# Side-chain changes in a minibinder against a Paenibacillus DUF2442 domain-containing protein

Target sequence: MNELRAVAIGPDRTEIVVGFGTNEELAAWYRSEVEVSEEEWADYTVSDFPLDKKLEWEDAGEMTLRELVADCSDFPIIAGWED

Starting minibinder, 94 residues: SLKEEVLAAVAKHSDKDADRLRRRVRLLMIQAKNAQEVRRKLGGGPSKYANYVVKSIQRRAKKIEKLFKKVVGPDDVELFRSFLEEVLEIATAQ

Modelled complex:
């Protein structure tokens, strides 16, 4: 089944993408949208991000990422990032 | 466009901070457009995601401006501020 999921991307895994598909598909979308050069991309990692874990979202309070994006229908999206 | 002008100013620099700034400029616009589309599909109704995006951009604005001054220099700061105003306008549009 193709389920909604999330990945953390970046040299420090701080950019969060929510969408359908594999890590590779979501990373390809991110790379295309953010226009990450081949040189920059060499330092990137892609890892699962928990969609259903209660977390403190600094600008939204305590909730899951699924709850945070519940009113979204067009994926993939950038859910957030850390400085 | 203002995004293109900001990216052109950053492109003169090639260190890790410049790379991070370039990503932040693109992420700001992408997230603003994500929020705009969510609001449009909800007919201007309330959106937890879109409200979060606006607040997140506002919270990050001073830190990203500081990074811009460090990488590009203070002379172009008004260009960056104009870009941020456009980002917020897009993120709050229906």
């Amino acid at each position: 089944m193709n389920e909604l999921r999330a990945v953390a991307i970046g040299p420090d895994r701080t950019e969060i993408v929510v969408g359908f598909g594999t890590n590779e598909e979501l990373a390809a979308w991110y790379r295309s949208e953010v226009e990450v050069s081949e040189e920059e991309w060499a330092d990137y990692t892609v890892s699962d991000f928990p969609l259903d874990k209660k977390l403190e979202w600094e600008d939204a309070g305590e909730m899951t990422l699924r709850e945070l994006v519940a009113d979204c229908s067009d994926f993939p999206i950038i859910a957030g990032w850390e400085d | 466009s203002l995004k293109e002008e900001v990216l052109a100013a950053v492109a003169k620099h090639s260190d890790k901070d410049a790379d991070r700034l370039r990503r932040r400029v693109r992420l700001l616009m992408i997230q603003a457009k994500n929020a705009q589309e969510v609001r449009r599909k909800l007919g201007g109704g309330p959106s937890k995601y879109a409200n979060y995006v606006v607040k997140s951009i506002q919270r990050r604005a001073k830190k990203i401006e500081k990074l811009f001054k460090k990488v590009v220099g203070p002379d172009d700061v008004e260009l960056f501020r104009s870009f941020l105003e456009e980002v917020l306008e897009i993120a709050t549009a229906q």

The site on the DUF2442 protein centred on a strand running from I77 to W81, which offered hydrophobic side chains and backbone groups available for hydrogen bonding. Around it lay acidic target residues, including E15, E35, E40, E58, D59, D71, D74 and D83. The binder covered this surface with its second and third helices.

All structures and binding outcomes here were predicted by a computational model, not measured. Each trial changed the baseline, meaning the best design up to that point, and the positions in the headings are the binder's.

## Trial 1: K to R at position 41, S to K at position 47

Scored against the target, this variant showed essentially no change in predicted affinity. On helix 2, K41 had formed a salt bridge with target D74, whereas R41 hydrogen-bonded to target S73 and the D71 backbone. In the following loop, K47 gave up serine's hydrogen bond to target D71. The gains and losses may have cancelled, and neither change was kept.

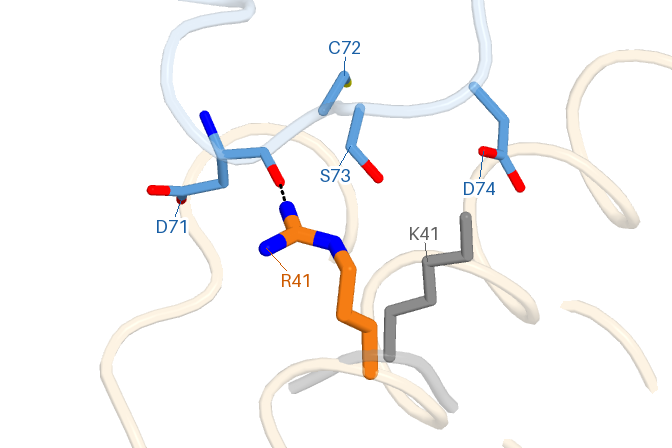
K to R at position 41, with the old side chain gray, the new one orange, and target D71, S73 and D74 blue. Each close-up shows one of several predicted models, with close polar atoms joined by dashes; the description keeps to bonds found in a majority of the models.

## Trial 2: D to R at position 19, R to L at position 24

With these changes in place, the binder was expected to bind about as well as before. R19 removed a negative charge from beside target E40. L24 still lay against target W81 but could not keep arginine's salt bridges to target E15 and D83. Relief of repulsion may have offset the lost attraction, and the baseline stood.

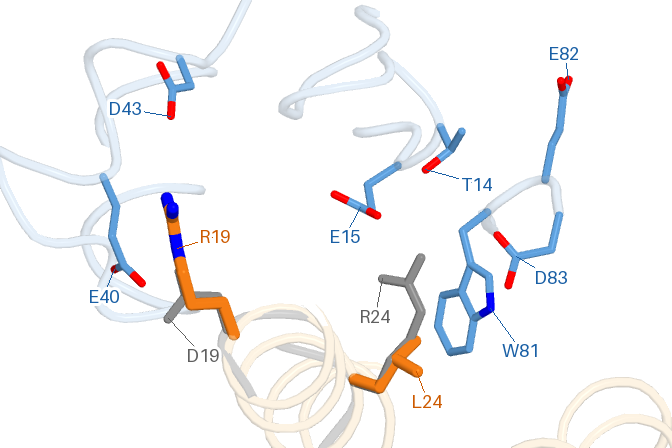
D to R at position 19 and R to L at position 24, with target E15, E40, W81 and D83.

## Trial 3: N to L at position 34, K to D at position 48

Computed against the baseline, the outcome was strongly negative for binding. L34 stayed against target I77 but lacked the amide that had hydrogen-bonded to the target's I78 backbone. On helix 3, D48 lost lysine's contact with target M63 and L68 and put an acid near target D71. Either change could explain the drop, and both were discarded.

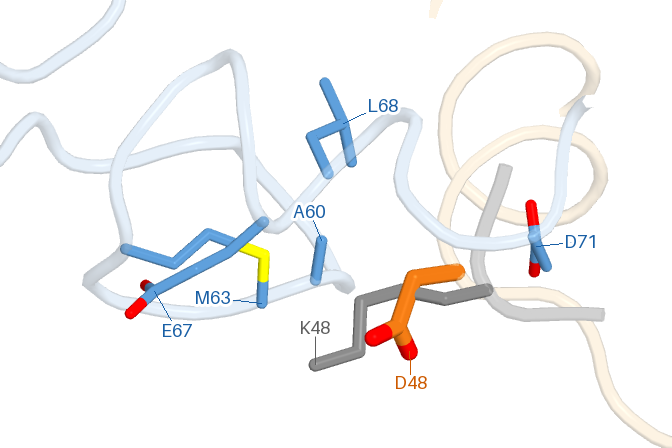
K to D at position 48, with target M63, E67, L68 and D71.

## Trial 4: D to R at position 19, V to T at position 38

This variant showed a predicted gain in affinity. R19 again rested on target E40 without aspartate's like charge, and T38, further along helix 2, touched target D71 and C72 as valine had. Binder R22 also gained a hydrogen bond to the target's E35 backbone. Removing repulsion may have paid off now that binder R24 was intact, or threonine may have suited the polar surroundings. Both changes entered the baseline.

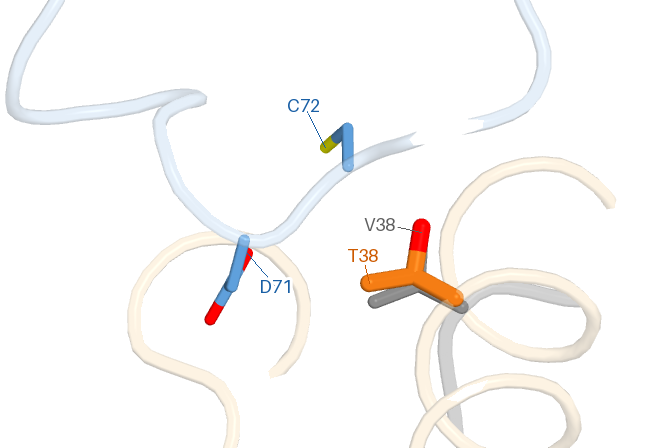
V to T at position 38, with target D71 and C72.

## Trial 5: S to P at position 56, R to S at position 59

With this pair in place, the binder was predicted to bind far worse. R59 had reached from helix 3 to form salt bridges with target E58 and D59, while neither S59 nor P56 held a lasting contact. Proline also lacks the backbone NH that a helix uses for hydrogen bonding, so strain may have compounded the lost charge pairing. The pair was dropped.

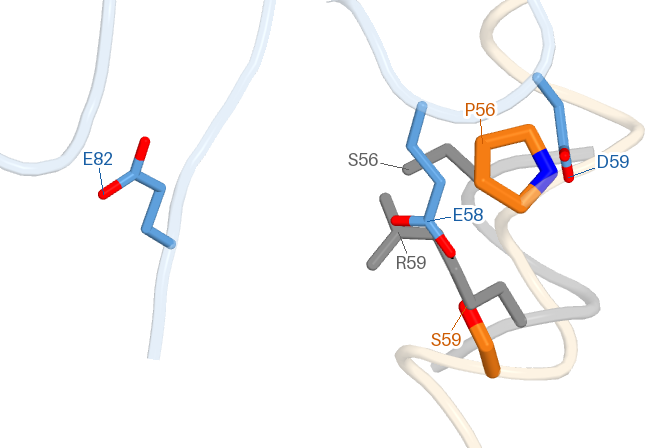
S to P at position 56 and R to S at position 59, with target E58, D59 and E82.

## Trial 6: I to R at position 30, R to S at position 60

Relative to the baseline, the computed effect on binding was negative. R30 gained a salt bridge to target E33 but lost isoleucine's contact with target V34. S60 only grazed target W81, whereas arginine had lain against it, bonded to its backbone and paired with target E82. The new charge pair apparently could not repay those losses, and neither change was retained.

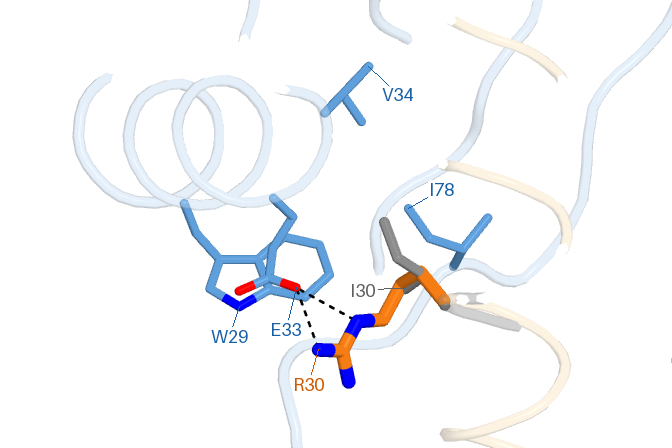
I to R at position 30, with target W29, E33, V34 and I78.

## Trial 7: I to Y at position 30, Y to F at position 49

Modelled against the target, this variant lost affinity. F49 preserved the ring's hydrophobic contacts but had no hydroxyl to bond to the target's I78 backbone. Y30 made its own bond to that backbone, yet, like arginine before it, touched target W29 instead of V34. The missing hydroxyl or the extra bulk at position 30 could have been responsible. The baseline was unchanged.

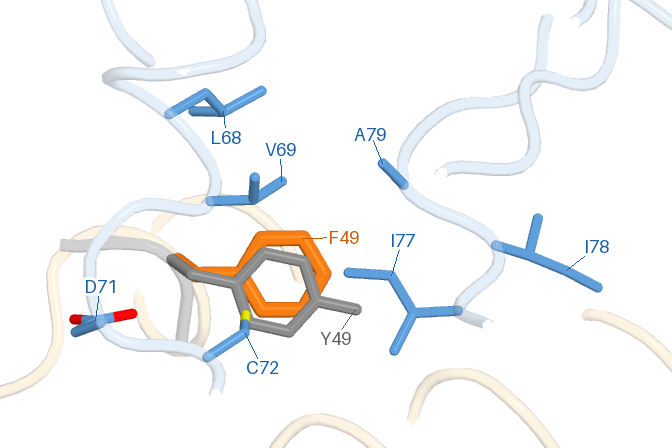
Y to F at position 49, with target V69, C72, I77, I78 and A79.

## Trial 8: T to M at position 38, R to H at position 59

Carrying these changes, the binder was expected to bind much more weakly. Histidine, shorter than arginine and mostly neutral, hydrogen-bonded to target E58 but formed no salt bridge with it or D59. M38 shifted from target D71 toward D74, and binder Q31 and N34 lost hydrogen bonds to the target strand. Both helices thus seemed to suffer, and the variant was set aside.

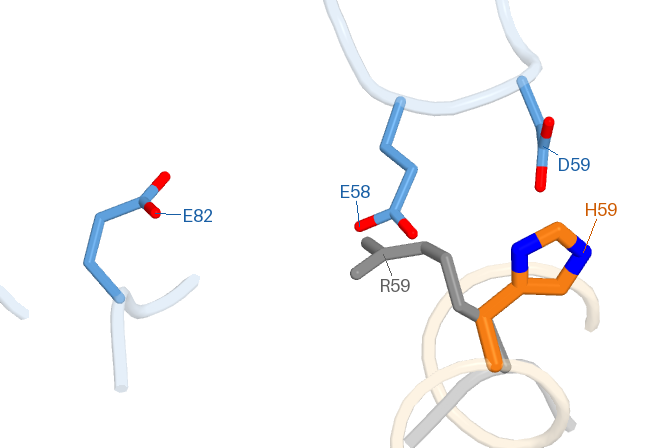
R to H at position 59, with target E58, D59 and E82.

## Trial 9: N to Q at position 34, K to P at position 48

The computed comparison with the baseline was flat for binding. Unlike leucine, Q34 kept the hydrogen bond to the target's I78 backbone, and it also reached that of P76. P48 rested on target D71, while the backbone of binder Y49 took over the hydrogen bond to that residue. Proline was probably tolerated because it sat at the start of helix 3. Neither change was adopted.

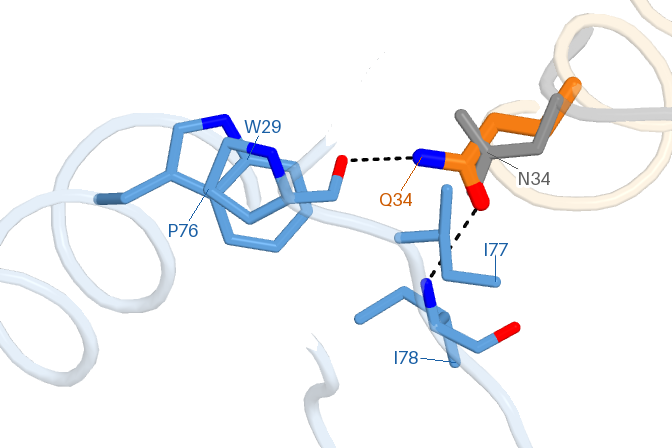
N to Q at position 34, with target P76, I77 and I78.

## Trial 10: R to V at position 26, T to M at position 38

For this variant, the prediction was a loss in affinity. V26 still touched target V34 but gave up arginine's packing and salt bridge with target E35. M38 again left target D71, and binder N34 again lost its bond to the target's I78 backbone. That recurrence suggested that a long side chain at position 38 disturbed its neighbour, although methionine was never tested alone. The baseline remained.

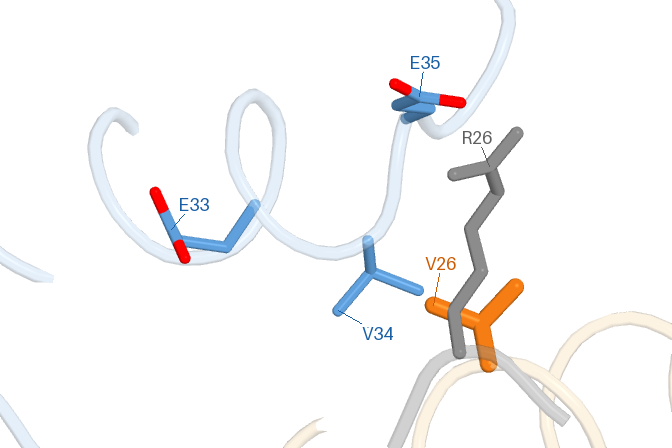
R to V at position 26, with target E33, V34 and E35.

## Trial 11: R to K at position 19, R to K at position 60

With the lysines in place, the binder was predicted to bind much the same. K19 stayed against target E40. K60 kept the packing and backbone hydrogen bond at target W81, though not the salt bridge to target E82. A long, positive side chain of either kind seemed adequate at both positions, and the baseline kept its arginines.

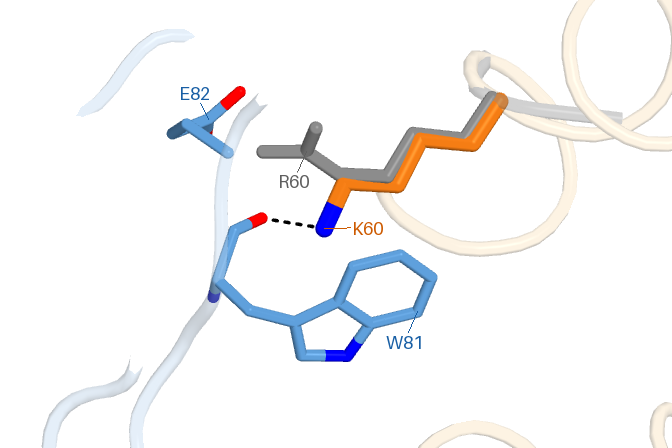
R to K at position 60, with target W81 and E82.

## Trial 12: L to Y at position 28, R to L at position 59

Computed binding fell below that of the baseline. Y28 lay on target W81 as leucine had, but neighbouring binder L27 lost touch with that ring. L59 contacted target D59 with no charge to offer it or E58. Together with the serine and histidine variants, this pointed to a need for positive charge at position 59, though each had a partner change. Neither change was kept.

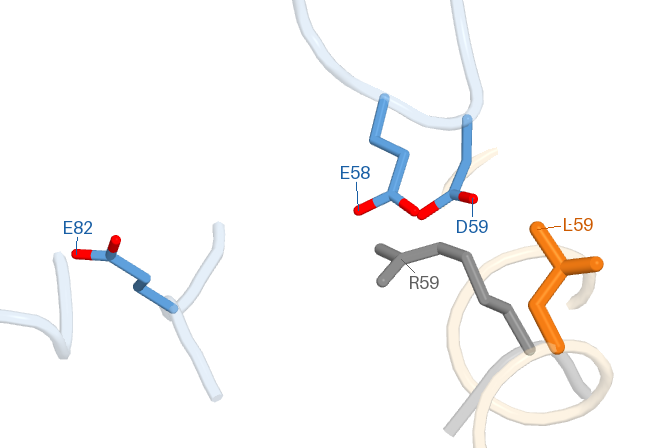
R to L at position 59, with target E58, D59 and E82.

## Trial 13: R to Q at position 23, L to M at position 27

Scored against the target, this variant had lower predicted affinity. Q23 exchanged contact with target P11 for a hydrogen bond to target Y44, while M27 kept leucine's partners and added target V34. These contacts did not clearly explain the decline, although removing a positive charge near an acidic surface may have mattered. The pair was rejected.

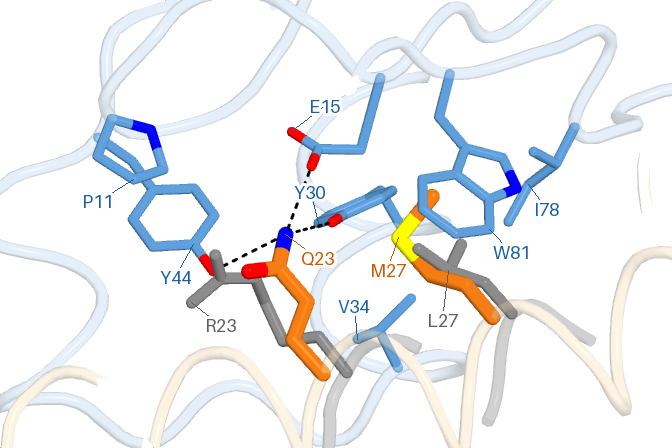
R to Q at position 23 and L to M at position 27, with target P11, V34, Y44, I78 and W81.

## Trial 14: R to M at position 26, K to R at position 48

With these changes made, the binder was expected to bind better. M26 lost the salt bridge to target E35 but, unlike valine, still spanned target V34 and E35, suggesting that reach mattered more than charge there. R48 kept lysine's contacts with target M63 and D71 and extended to L68. Binder R60 also gained a salt bridge to target D83. Neither change could be credited alone, and both joined the baseline.

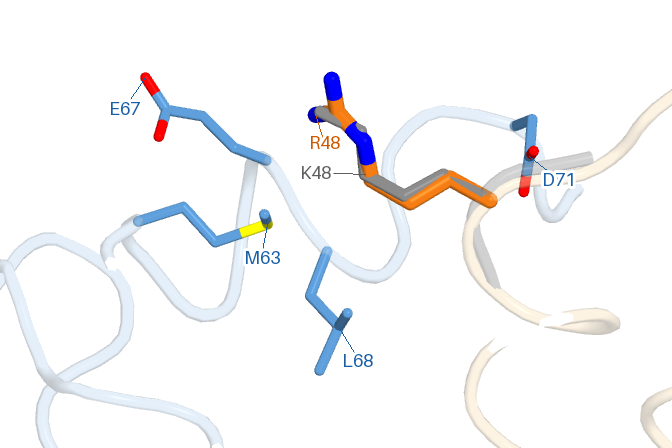
K to R at position 48, with target M63, E67, L68 and D71.

## Trial 15: R to K at position 60, K to R at position 63

Computed against the new baseline, binding was about level. K60 again held on to target W81 while giving up a salt bridge, this time to target D83. R63 settled against that aspartate, which lysine had only brushed. Contact with the tryptophan therefore looked like the main job of position 60. The changes were not carried forward.

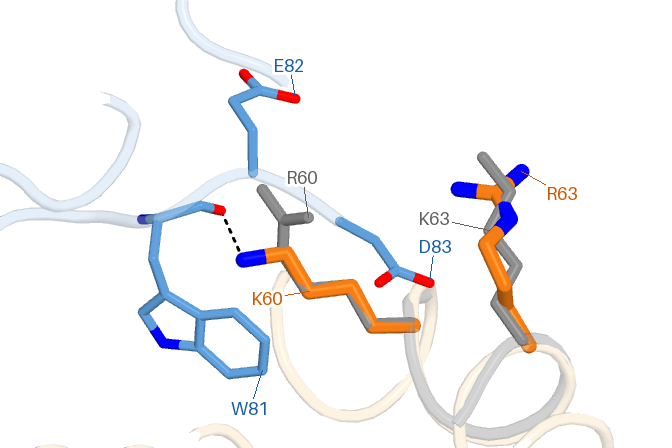
R to K at position 60 and K to R at position 63, with target W81, E82 and D83.

## Trial 16: R to F at position 24, L to M at position 28

This variant left modelled affinity roughly unchanged. F24 lay against target W81 and D83, without arginine's salt bridges or its hydrogen bond to the target's E82 backbone. M28 took leucine's place on target W81. As in trial 2, the charge at position 24 appeared replaceable when contact with the tryptophan survived. The baseline stood.

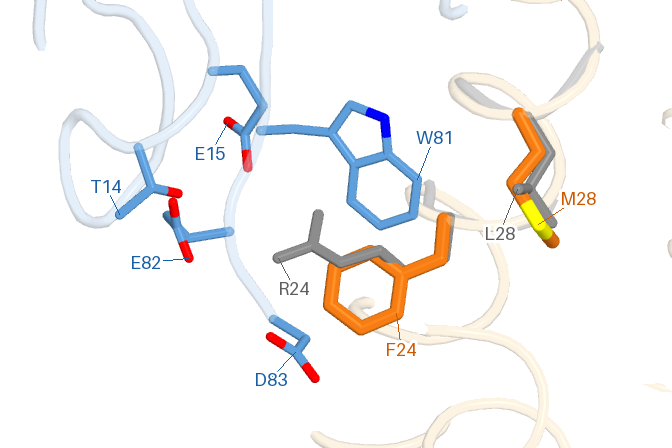
R to F at position 24 and L to M at position 28, with target E15, W81, E82 and D83.

## Trial 17: R to V at position 48, Y to E at position 52

With this pair in place, the binder was predicted to bind about equally well. V48 retained contact with target M63 and D71 but not L68. E52 traded tyrosine's hydrogen bond to the target's A79 backbone for bonds to the backbone of E58, D59 and A60. Binder R59 lost its salt bridge to target D59 while still pairing with E58. The new bonds may have balanced the losses, and neither change was adopted.

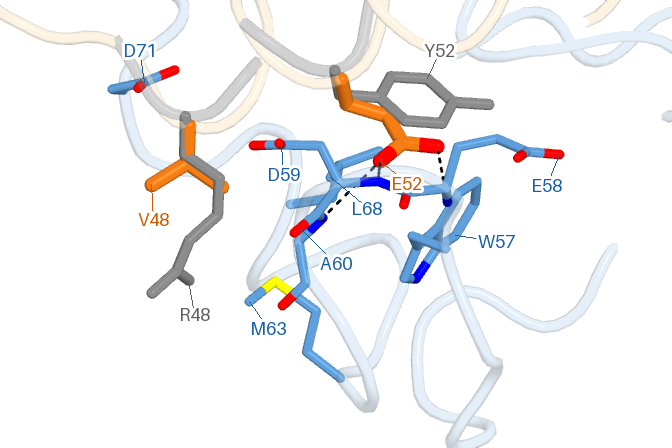
R to V at position 48 and Y to E at position 52, with target E58, D59, A60, M63 and L68.

## The resulting design

The best design came from trial 14 and was predicted to bind better than the starting one, with a confidently modelled interface. It carried D to R at position 19, R to M at position 26, V to T at position 38 and K to R at position 48.

Final sequence: SLKEEVLAAVAKHSDKDARRLRRRVMLLMIQAKNAQETRRKLGGGPSRYANYVVKSIQRRAKKIEKLFKKVVGPDDVELFRSFLEEVLEIATAQ

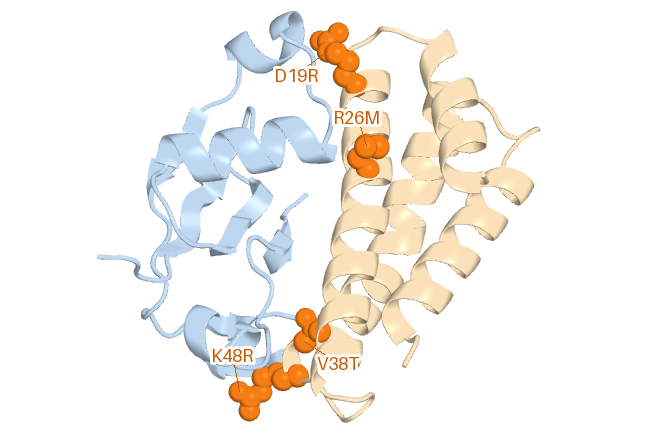
The final complex, with the target pale blue, the binder pale orange, and side chains that differ from the start as orange spheres.

## What this target wants from a binder

Because changes came in pairs, preferences at single positions remained inferences. At the centre, the predictions favored hydrogen bonds to the target's I78 backbone, supplied by an amide at binder position 34 and tyrosine at 49, alongside the untested Q31. Around these they favored isoleucine at 30, a compact residue such as threonine at 38, and a side chain at 26 long enough to cover target V34 and E35.

At the acidic rim, they favored arginine at binder position 59, facing target E58 and D59, and arginine or lysine at 19 and 60, facing target E40 and W81 respectively. Binder R23 and L27 were best left together. Positions 24, 48 and 52 were more permissive, with arginine at 48 in the best design.

The predictions argued against acids at binder positions 19 and 48, uncharged residues at 59, a short side chain at 60, extra bulk at 30 or 38, proline in the middle of helix 3, and removal of the hydrogen-bonding groups at 34 and 49.